Engineer: What surface does the nanobody cover on our target, the XkdN-like protein from Bacillales?

The target sequence, possibly a single domain, is: MSKRLTVTDLLKEKEKYVMKDNVTEELYIERLDATITIQKPSRSLVLEAHGIEEEGGSDIFLIYNSVTEPNLKDAELQKAFDCKEPTDIVEKVFSPGEIVTIAQYGLSLAGYSDSVKRVKDLKN

The starting nanobody is: EVQLVESGGGLVQAGESLRLSCAASGSVDNIKMSGWYRQPPGKQREGVAAITFIDLELYAESVKGRFAISKANAKNTVYLQMNSLRPEDTAVYYCKVQIGSKQYWGQGTQVTVSS

This is the structural model for those sequences.
Amino acid sequence: MSKRLTVTDLLKEKEKYVMKDNVTEELYIERLDATITIQKPSRSLVLEAHGIEEEGGSDIFLIYNSVTEPNLKDAELQKAFDCKEPTDIVEKVFSPGEIVTIAQYGLSLAGYSDSVKRVKDLKN
Amino acid sequence: EVQLVESGGGLVQAGESLRLSCAASGSVDNIKMSGWYRQPPGKQREGVAAITFIDLELYAESVKGRFAISKANAKNTVYLQMNSLRPEDTAVYYCKVQIGSKQYWGQGTQVTVSS
């Protein structure tokens, strides 16, 4: 059962209902004892990533373009890890298992704020 | 091993519809993402539509509102309903399925839309 969104709801909890310009999520990486931040990938980014033919390339591309902290595009970082291609950084920082999991959270985050349904289309 | 079998392609007139199917067989547990890609004559392959394990549907701008992707999990099959077809939709259409980190491509099915 859903409630009707009211003017009172909006006034009472303004911060909860204000649309965010940039949807992000923090992920804890146990091996690194640190968090990373991913930004909601666009639908076009996800579709482009899925089209990459190299094994594992979809996940690597998605992560490279979705992680905002740490800045994987930082030139000093790229040089320090001896990256030949910009996306090399992903496999140099994250383990194979971490890459799969981060990419899965990215795919889940891509669906954030897309759940608008007509009430008559809801299932009981 | 995973095998993908595409079907449903063909020759149609502009404005007509086609429904593509891609049946996956073999070790097909835990499909992460399924999608359709196309290669128009003389052009690079481009994404058309995809559906994720959480049923998020993704579409190229050129097909939004005309194409609909869906899946039948019990049959491990993904579908592409292609309505209001245009000559520029002419291409070889490829199914792609991602399971874990592995990616599988179909052999392609030709769609030709004449004016």

Analyst: It covers a mostly helical patch drawn from two stretches of the target, R43 to D59 and V100 to G111, with a loop around I52 to G56. Every structure and every gain or loss in binding here is a computed prediction, unconfirmed by measurement. Numbering runs sequentially along each chain and follows no antibody scheme.

Engineer: Each design is compared with the best so far, the incumbent. What does L58I, in the binder's CDR2, do?

Analyst: It is predicted to boost binding and becomes the incumbent. The starting design has no reliable placement, whereas I58 now rests against target R43 and V46. Isoleucine's branching near the backbone may suit that surface, though there are no earlier contacts to compare.

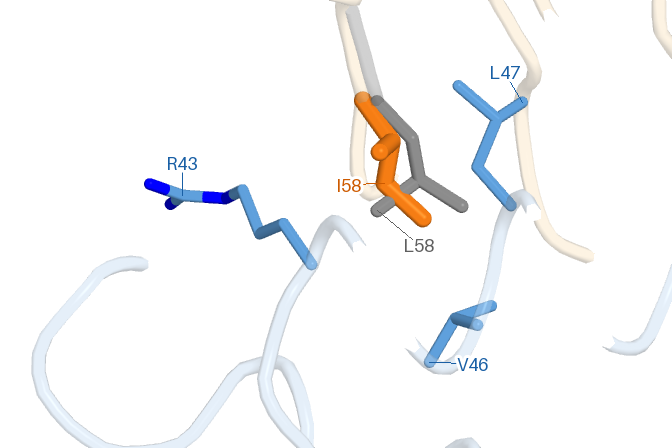
L58I is shown with target R43, V46 and L47, the old side chain in gray, the new in orange and the target residues in blue. The close-ups each come from a single predicted structure, whose polar contacts are dashed; the text goes by what most predictions agree on, which may be fewer bonds.

Engineer: What about M33L in CDR1?

Analyst: It is predicted to be tolerated, with little change, so the incumbent keeps M33. Methionine touches target V46 and H50, while the shorter leucine reaches only H50. The V46 contact seems dispensable here.

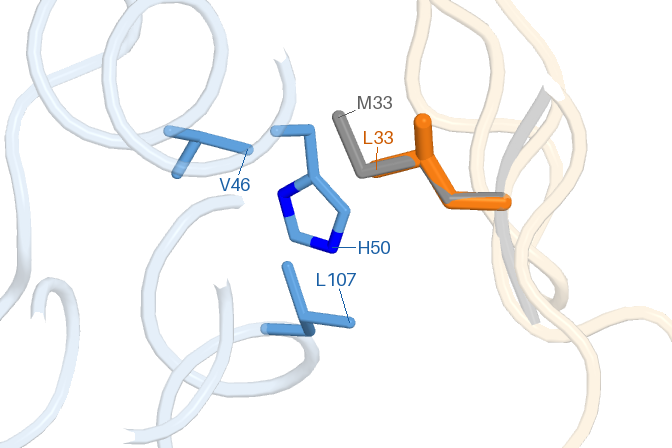
M33L is shown with target V46, H50 and L107.

Engineer: And K32R in CDR1 together with S101P in CDR3?

Analyst: The modelled interface improves, and both mutations carry forward. R32 keeps lysine's salt bridge to target D59 and its packing against Q104, gives up L107, and adds a hydrogen bond to the V100 backbone. S101 only grazes the target, whereas P101 settles against V100. Arginine's broader hydrogen bonding or proline's rigidity could help, but their effects cannot be separated.

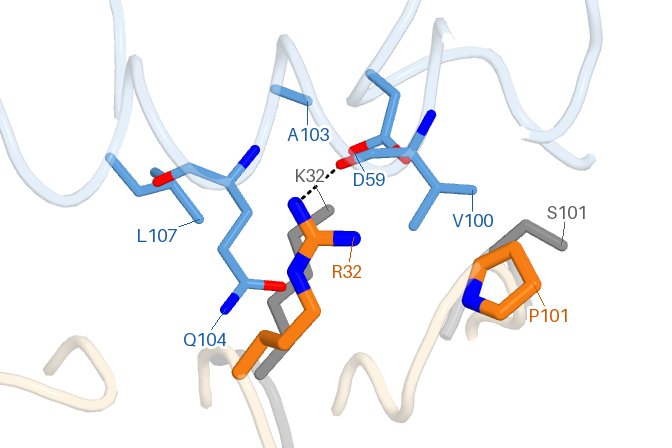
K32R and S101P appear with target D59, V100, Q104 and L107.

Engineer: How does R32A with I58M fare?

Analyst: It is far inferior by the score, and the incumbent stays. The binder can no longer be placed with confidence. Alanine cannot form the salt bridge to target D59, and flexible methionine may fit R43, V46 and L47 less well than isoleucine. Either mutation could be responsible.

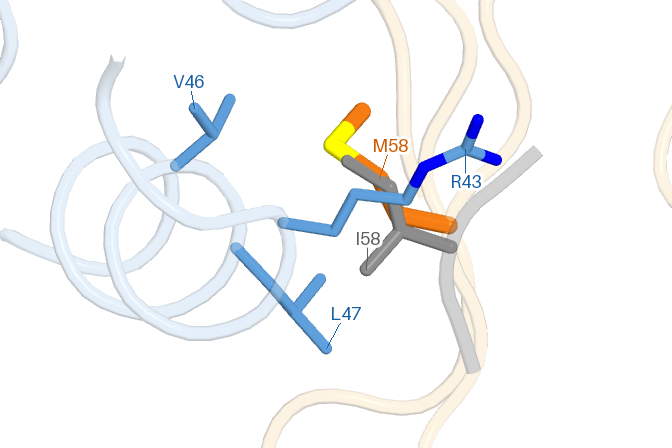
I58M appears beside target R43, V46 and L47.

Engineer: What does M33L do on the present incumbent?

Analyst: It is predicted to boost binding greatly and is kept. L33 again touches only target H50, but other contacts shift. Binder R32 gains a hydrogen bond to target Q104, and binder Y37 one to the H50 backbone. Binder K96 bonds to the H50 side chain, giving up packing there and some backbone bonding. Leucine may allow better seating once R32 and P101 are present, so a neutral mutation can merit another look in a new background.

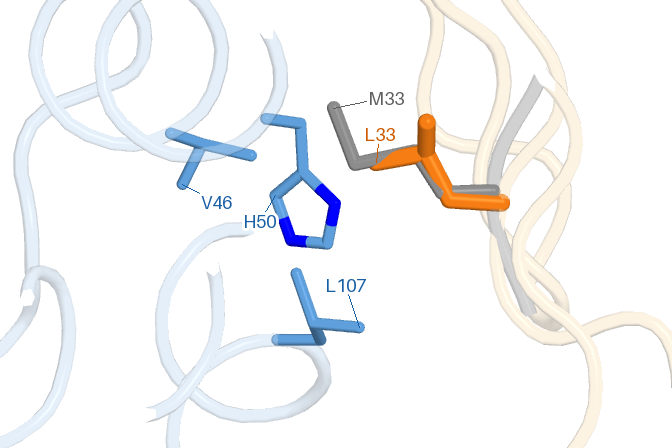
M33L appears among target V46, H50 and L107.

Engineer: What happens with L56Y in CDR2?

Analyst: The modelled interface deteriorates sharply, so L56 stays. Leucine lies against target A110 and G111. Tyrosine keeps those contacts and adds hydrogen bonds to R43 and D114, but binder F53 loses target L107, and the R32 bond to Q104 and the K96 bond to the H50 side chain disappear. Despite some gains elsewhere, the larger ring may shift the binder unfavorably.

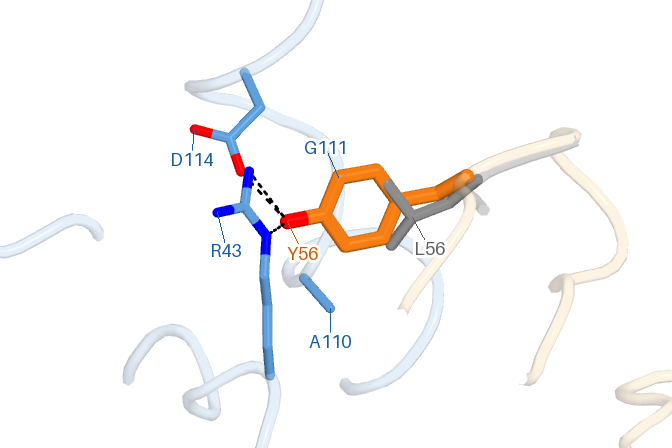
L56Y is drawn with target R43, A110, G111 and D114.

Engineer: And R32W?

Analyst: It is predicted to be very damaging and is dropped. No dependable pose remains. Tryptophan lacks the charge that pairs with target D59, and its rigid ring probably fits poorly where arginine runs alongside Q104.

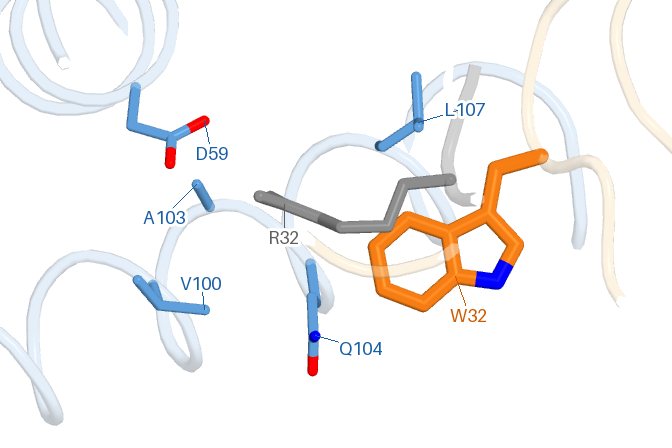
R32W is shown near target D59, V100 and Q104.

Engineer: What does T52V in CDR2 give?

Analyst: It is inferior by the score, and T52 remains. Threonine has no consistent target contact, while the similarly shaped but nonpolar valine reaches target L107. However, binder I54 leaves target S108, and binder K96 loses hydrogen bonds to H50 and S58. Those losses may outweigh the new contacts.

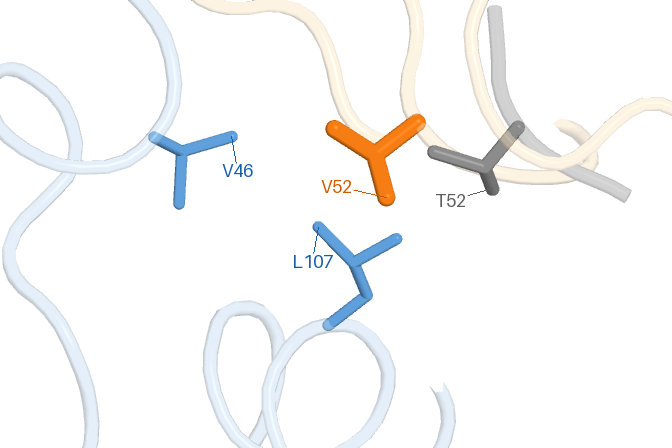
T52V appears with target V46 and L107.

Engineer: How about A50R, also in the binder's CDR2?

Analyst: It is predicted to diminish binding severely and is discarded. The alanine only brushes target L47, and with arginine the binder has no trustworthy pose. A long, charged side chain probably lacks room beside that hydrophobic residue.

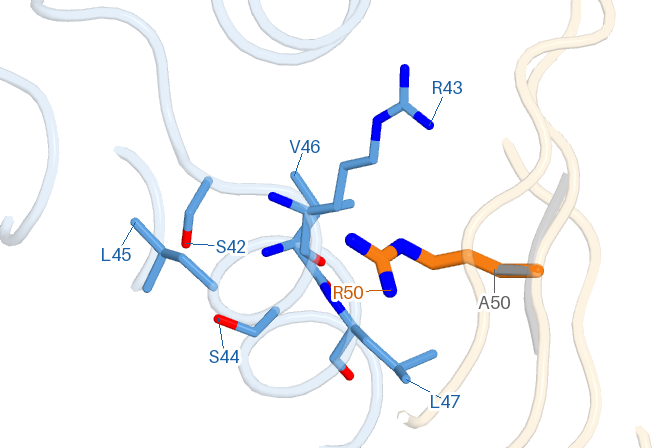
A50R, laid onto the earlier design's pose, is shown with target S42 through L47.

Engineer: What is the effect of R32Q?

Analyst: The design is far inferior by the score, so R32 stays. Glutamine still leans on target Q104 but makes neither the hydrogen bond to it nor the salt bridge to D59. Binder Y37 also loses its bond to the target's H50 backbone. Polarity alone appears unable to replace the positive charge.

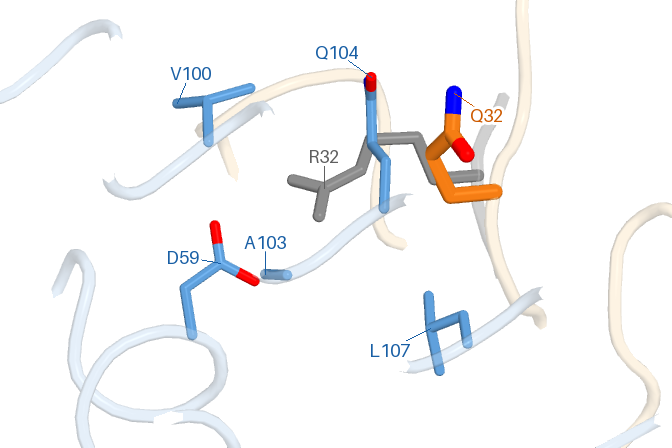
R32Q is drawn beside target D59, V100 and Q104.

Engineer: And K96D in CDR3?

Analyst: Predicted binding falls steeply, and the incumbent keeps K96. Lysine hydrogen bonds to target S58 and to both the backbone and side chain of H50. Aspartate still engages H50 but misses its backbone and S58, and binder Y37 and Q98 lose contacts with H50. Shorter reach could explain this, as could negative charge near an acidic stretch of the target.

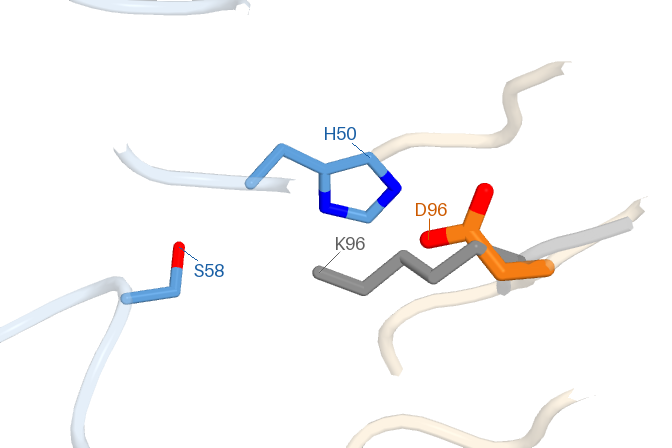
K96D is shown with target H50 and S58.

Engineer: What comes of I58Y?

Analyst: It is predicted to be highly damaging and is not kept. Isoleucine nestles against target R43, V46 and L47, whereas the tyrosine design has no reliable placement. The site probably suits a compact aliphatic group better than a large ring.

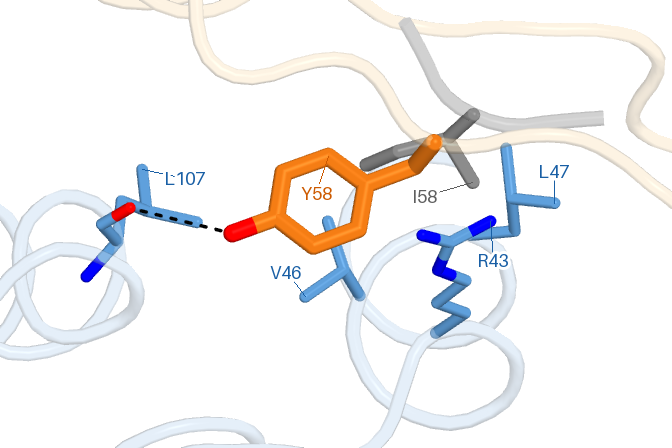
I58Y appears with target R43, V46, L47 and L107.

Engineer: How do F53N and Y59H, both in CDR2, do together?

Analyst: The modelled interface deteriorates greatly, and neither is retained. F53 lies across target Q104 and L107, and asparagine trades that packing for a hydrogen bond to Q104. Y59 only skims target L47, and histidine makes no lasting contact. Lost aromatic packing is a plausible cause, but the pair does not isolate it.

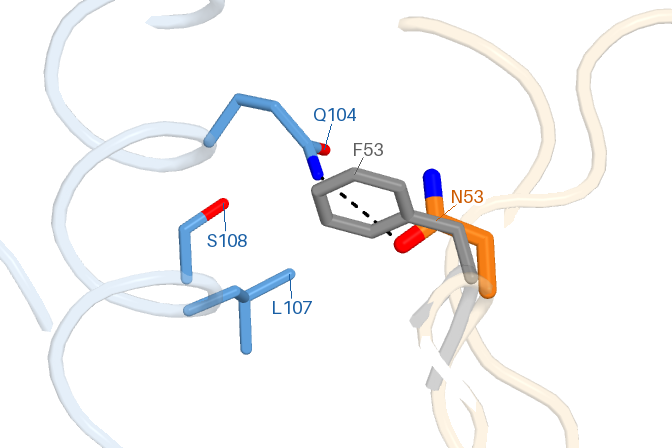
F53N is drawn with target Q104, L107 and S108.

Engineer: What about K102H in CDR3?

Analyst: It is predicted to be advantageous, and this design becomes the incumbent. Lysine hardly meets target E55, despite their opposite charges. Histidine both packs against that loop residue and hydrogen bonds to it, perhaps because a ring is easier to hold in place than a flexible chain. That seems to outweigh binder K96 losing its bond to the target's H50 side chain.

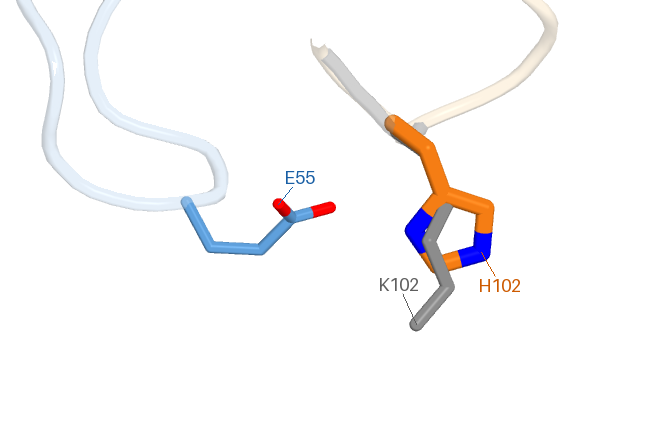
K102H is shown beside target E55.

Engineer: And I54D with L56Y, both in CDR2?

Analyst: The pair is far inferior by the score and is dropped. I54 rests on target S108, which aspartate scarcely reaches. Y56 adds a hydrogen bond to target R43, but binder K64 also comes close to that arginine, bringing like charges together. Lost packing and repulsion may both contribute.

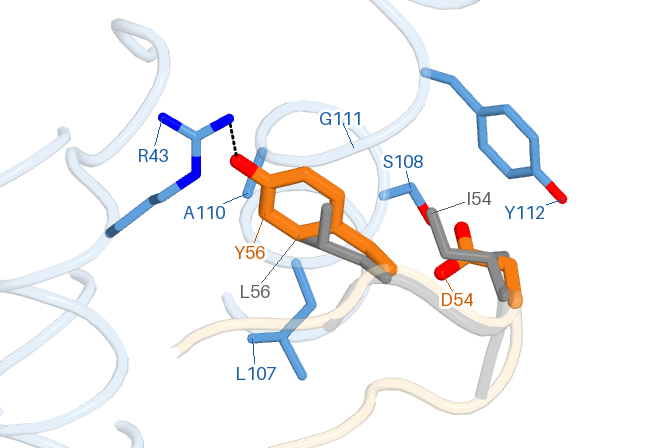
I54D and L56Y appear with target R43, S108, A110 and G111.

Engineer: How does R32L compare?

Analyst: It is predicted to diminish binding, so the incumbent stands. Leucine preserves packing against target Q104 but loses the hydrogen bond there and the D59 salt bridge, which again suggests that the charge matters. The drop is smaller than with glutamine, though against a different incumbent.

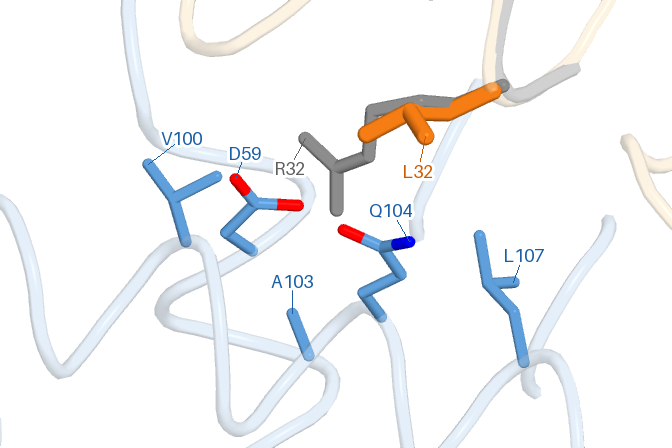
R32L is shown among target D59, V100 and Q104.

Engineer: What about I54D combined with H102K?

Analyst: The modelled interface deteriorates, and both mutations are left behind. D54 makes only glancing contact with target S108, and K102 gives up histidine's hold on E55. The reversal at 102 could account for the decline by itself, so the cost of I54D remains uncertain.

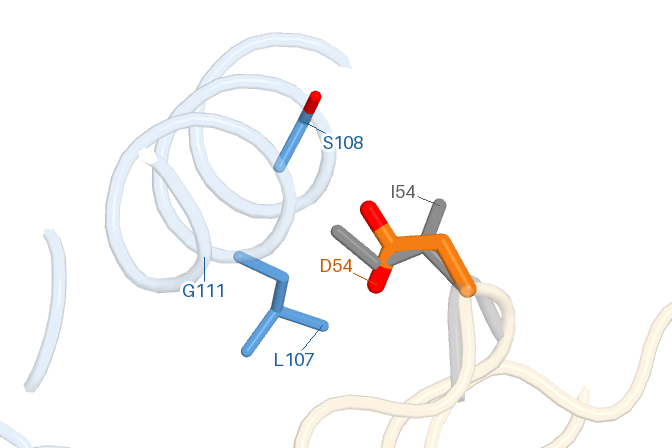
I54D is drawn with target L107, S108 and G111.

Engineer: And T52V with L56Y?

Analyst: Together they are predicted to diminish binding greatly, and the incumbent is unchanged. V52 reaches target L107, and Y56 bonds to R43 and the A110 backbone. Meanwhile binder I54 loses its packing on target S108, as does H102 on E55. The new contacts seem to come at the expense of established ones.

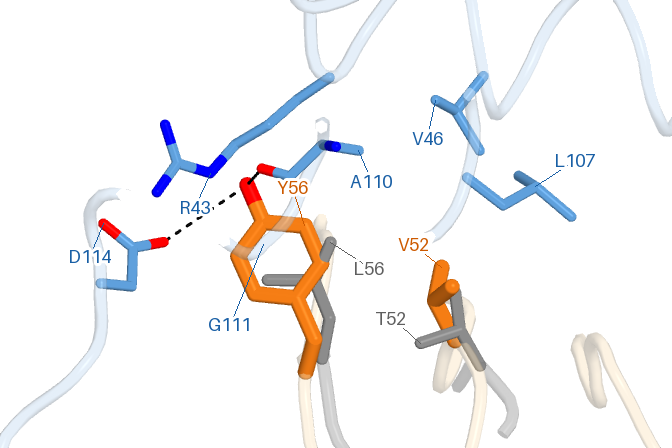
T52V and L56Y appear with target R43, L107, A110 and G111.

Engineer: What does L56Y alone do on this incumbent?

Analyst: It is inferior by the score, so L56 stays. Tyrosine keeps leucine's contacts with target A110 and G111 and adds hydrogen bonds to R43, D114 and the A110 backbone. The contacts do not explain the decline.

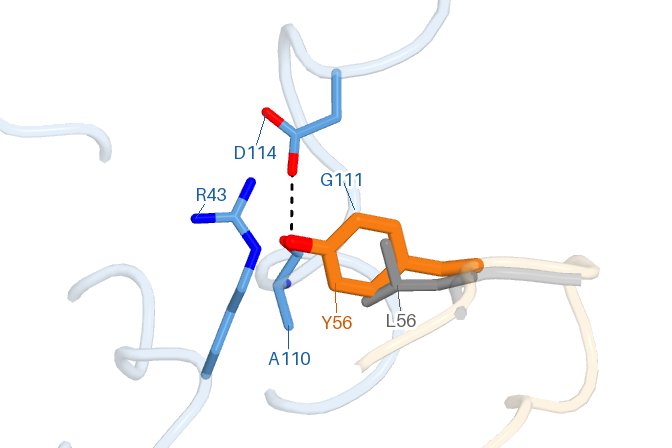
L56Y is shown beside target R43, A110, G111 and D114.

Engineer: Which design is best overall?

Analyst: The incumbent carrying K32R, M33L, L58I, S101P and K102H. It is far superior to the start by the score, and its interface is confidently predicted.

Its sequence is: EVQLVESGGGLVQAGESLRLSCAASGSVDNIRLSGWYRQPPGKQREGVAAITFIDLEIYAESVKGRFAISKANAKNTVYLQMNSLRPEDTAVYYCKVQIGPHQYWGQGTQVTVSS

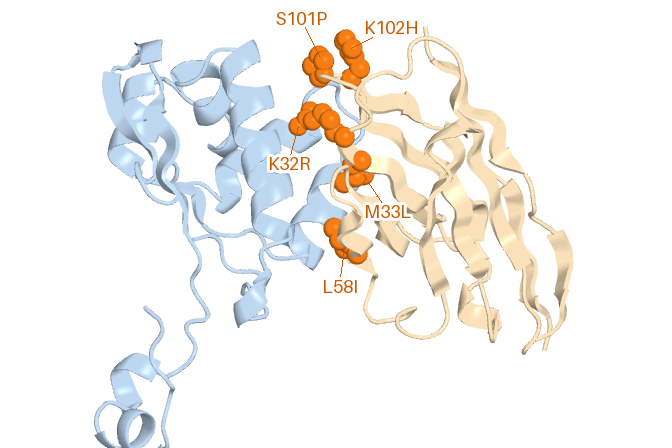
The whole final complex shows the target in pale blue, the binder in pale orange and the side chains that differ from the start as orange spheres.

Engineer: So what does this target want from a binder?

Analyst: The predictions favor polar side chains that reach specific partners: arginine at binder position 32 for target D59 and Q104, lysine at 96 for H50 and S58, and histidine at 102 for E55. They favor compact hydrophobic residues for packing, with isoleucine at 58 against target R43, V46 and L47, and leucine at 56 against A110 and G111. Leucine at 33 suits target H50 once binder R32 and P101 are present. The support for binder F53, I54 and P101 comes only from paired mutations.

Untested positions also carry the modelled interface. Binder Q98 bonds to target H50 and D59, while in the framework Y37 meets target L47, H50 and G51, R45 forms a salt bridge with E53, and W105 covers G51 and E53.

The predictions disfavor removing the positive charge at 32, aspartate at 96, arginine at 50, valine at 52, and tyrosine at 56 or 58. They favor preserving the fit of the whole interface over adding contacts at any one residue.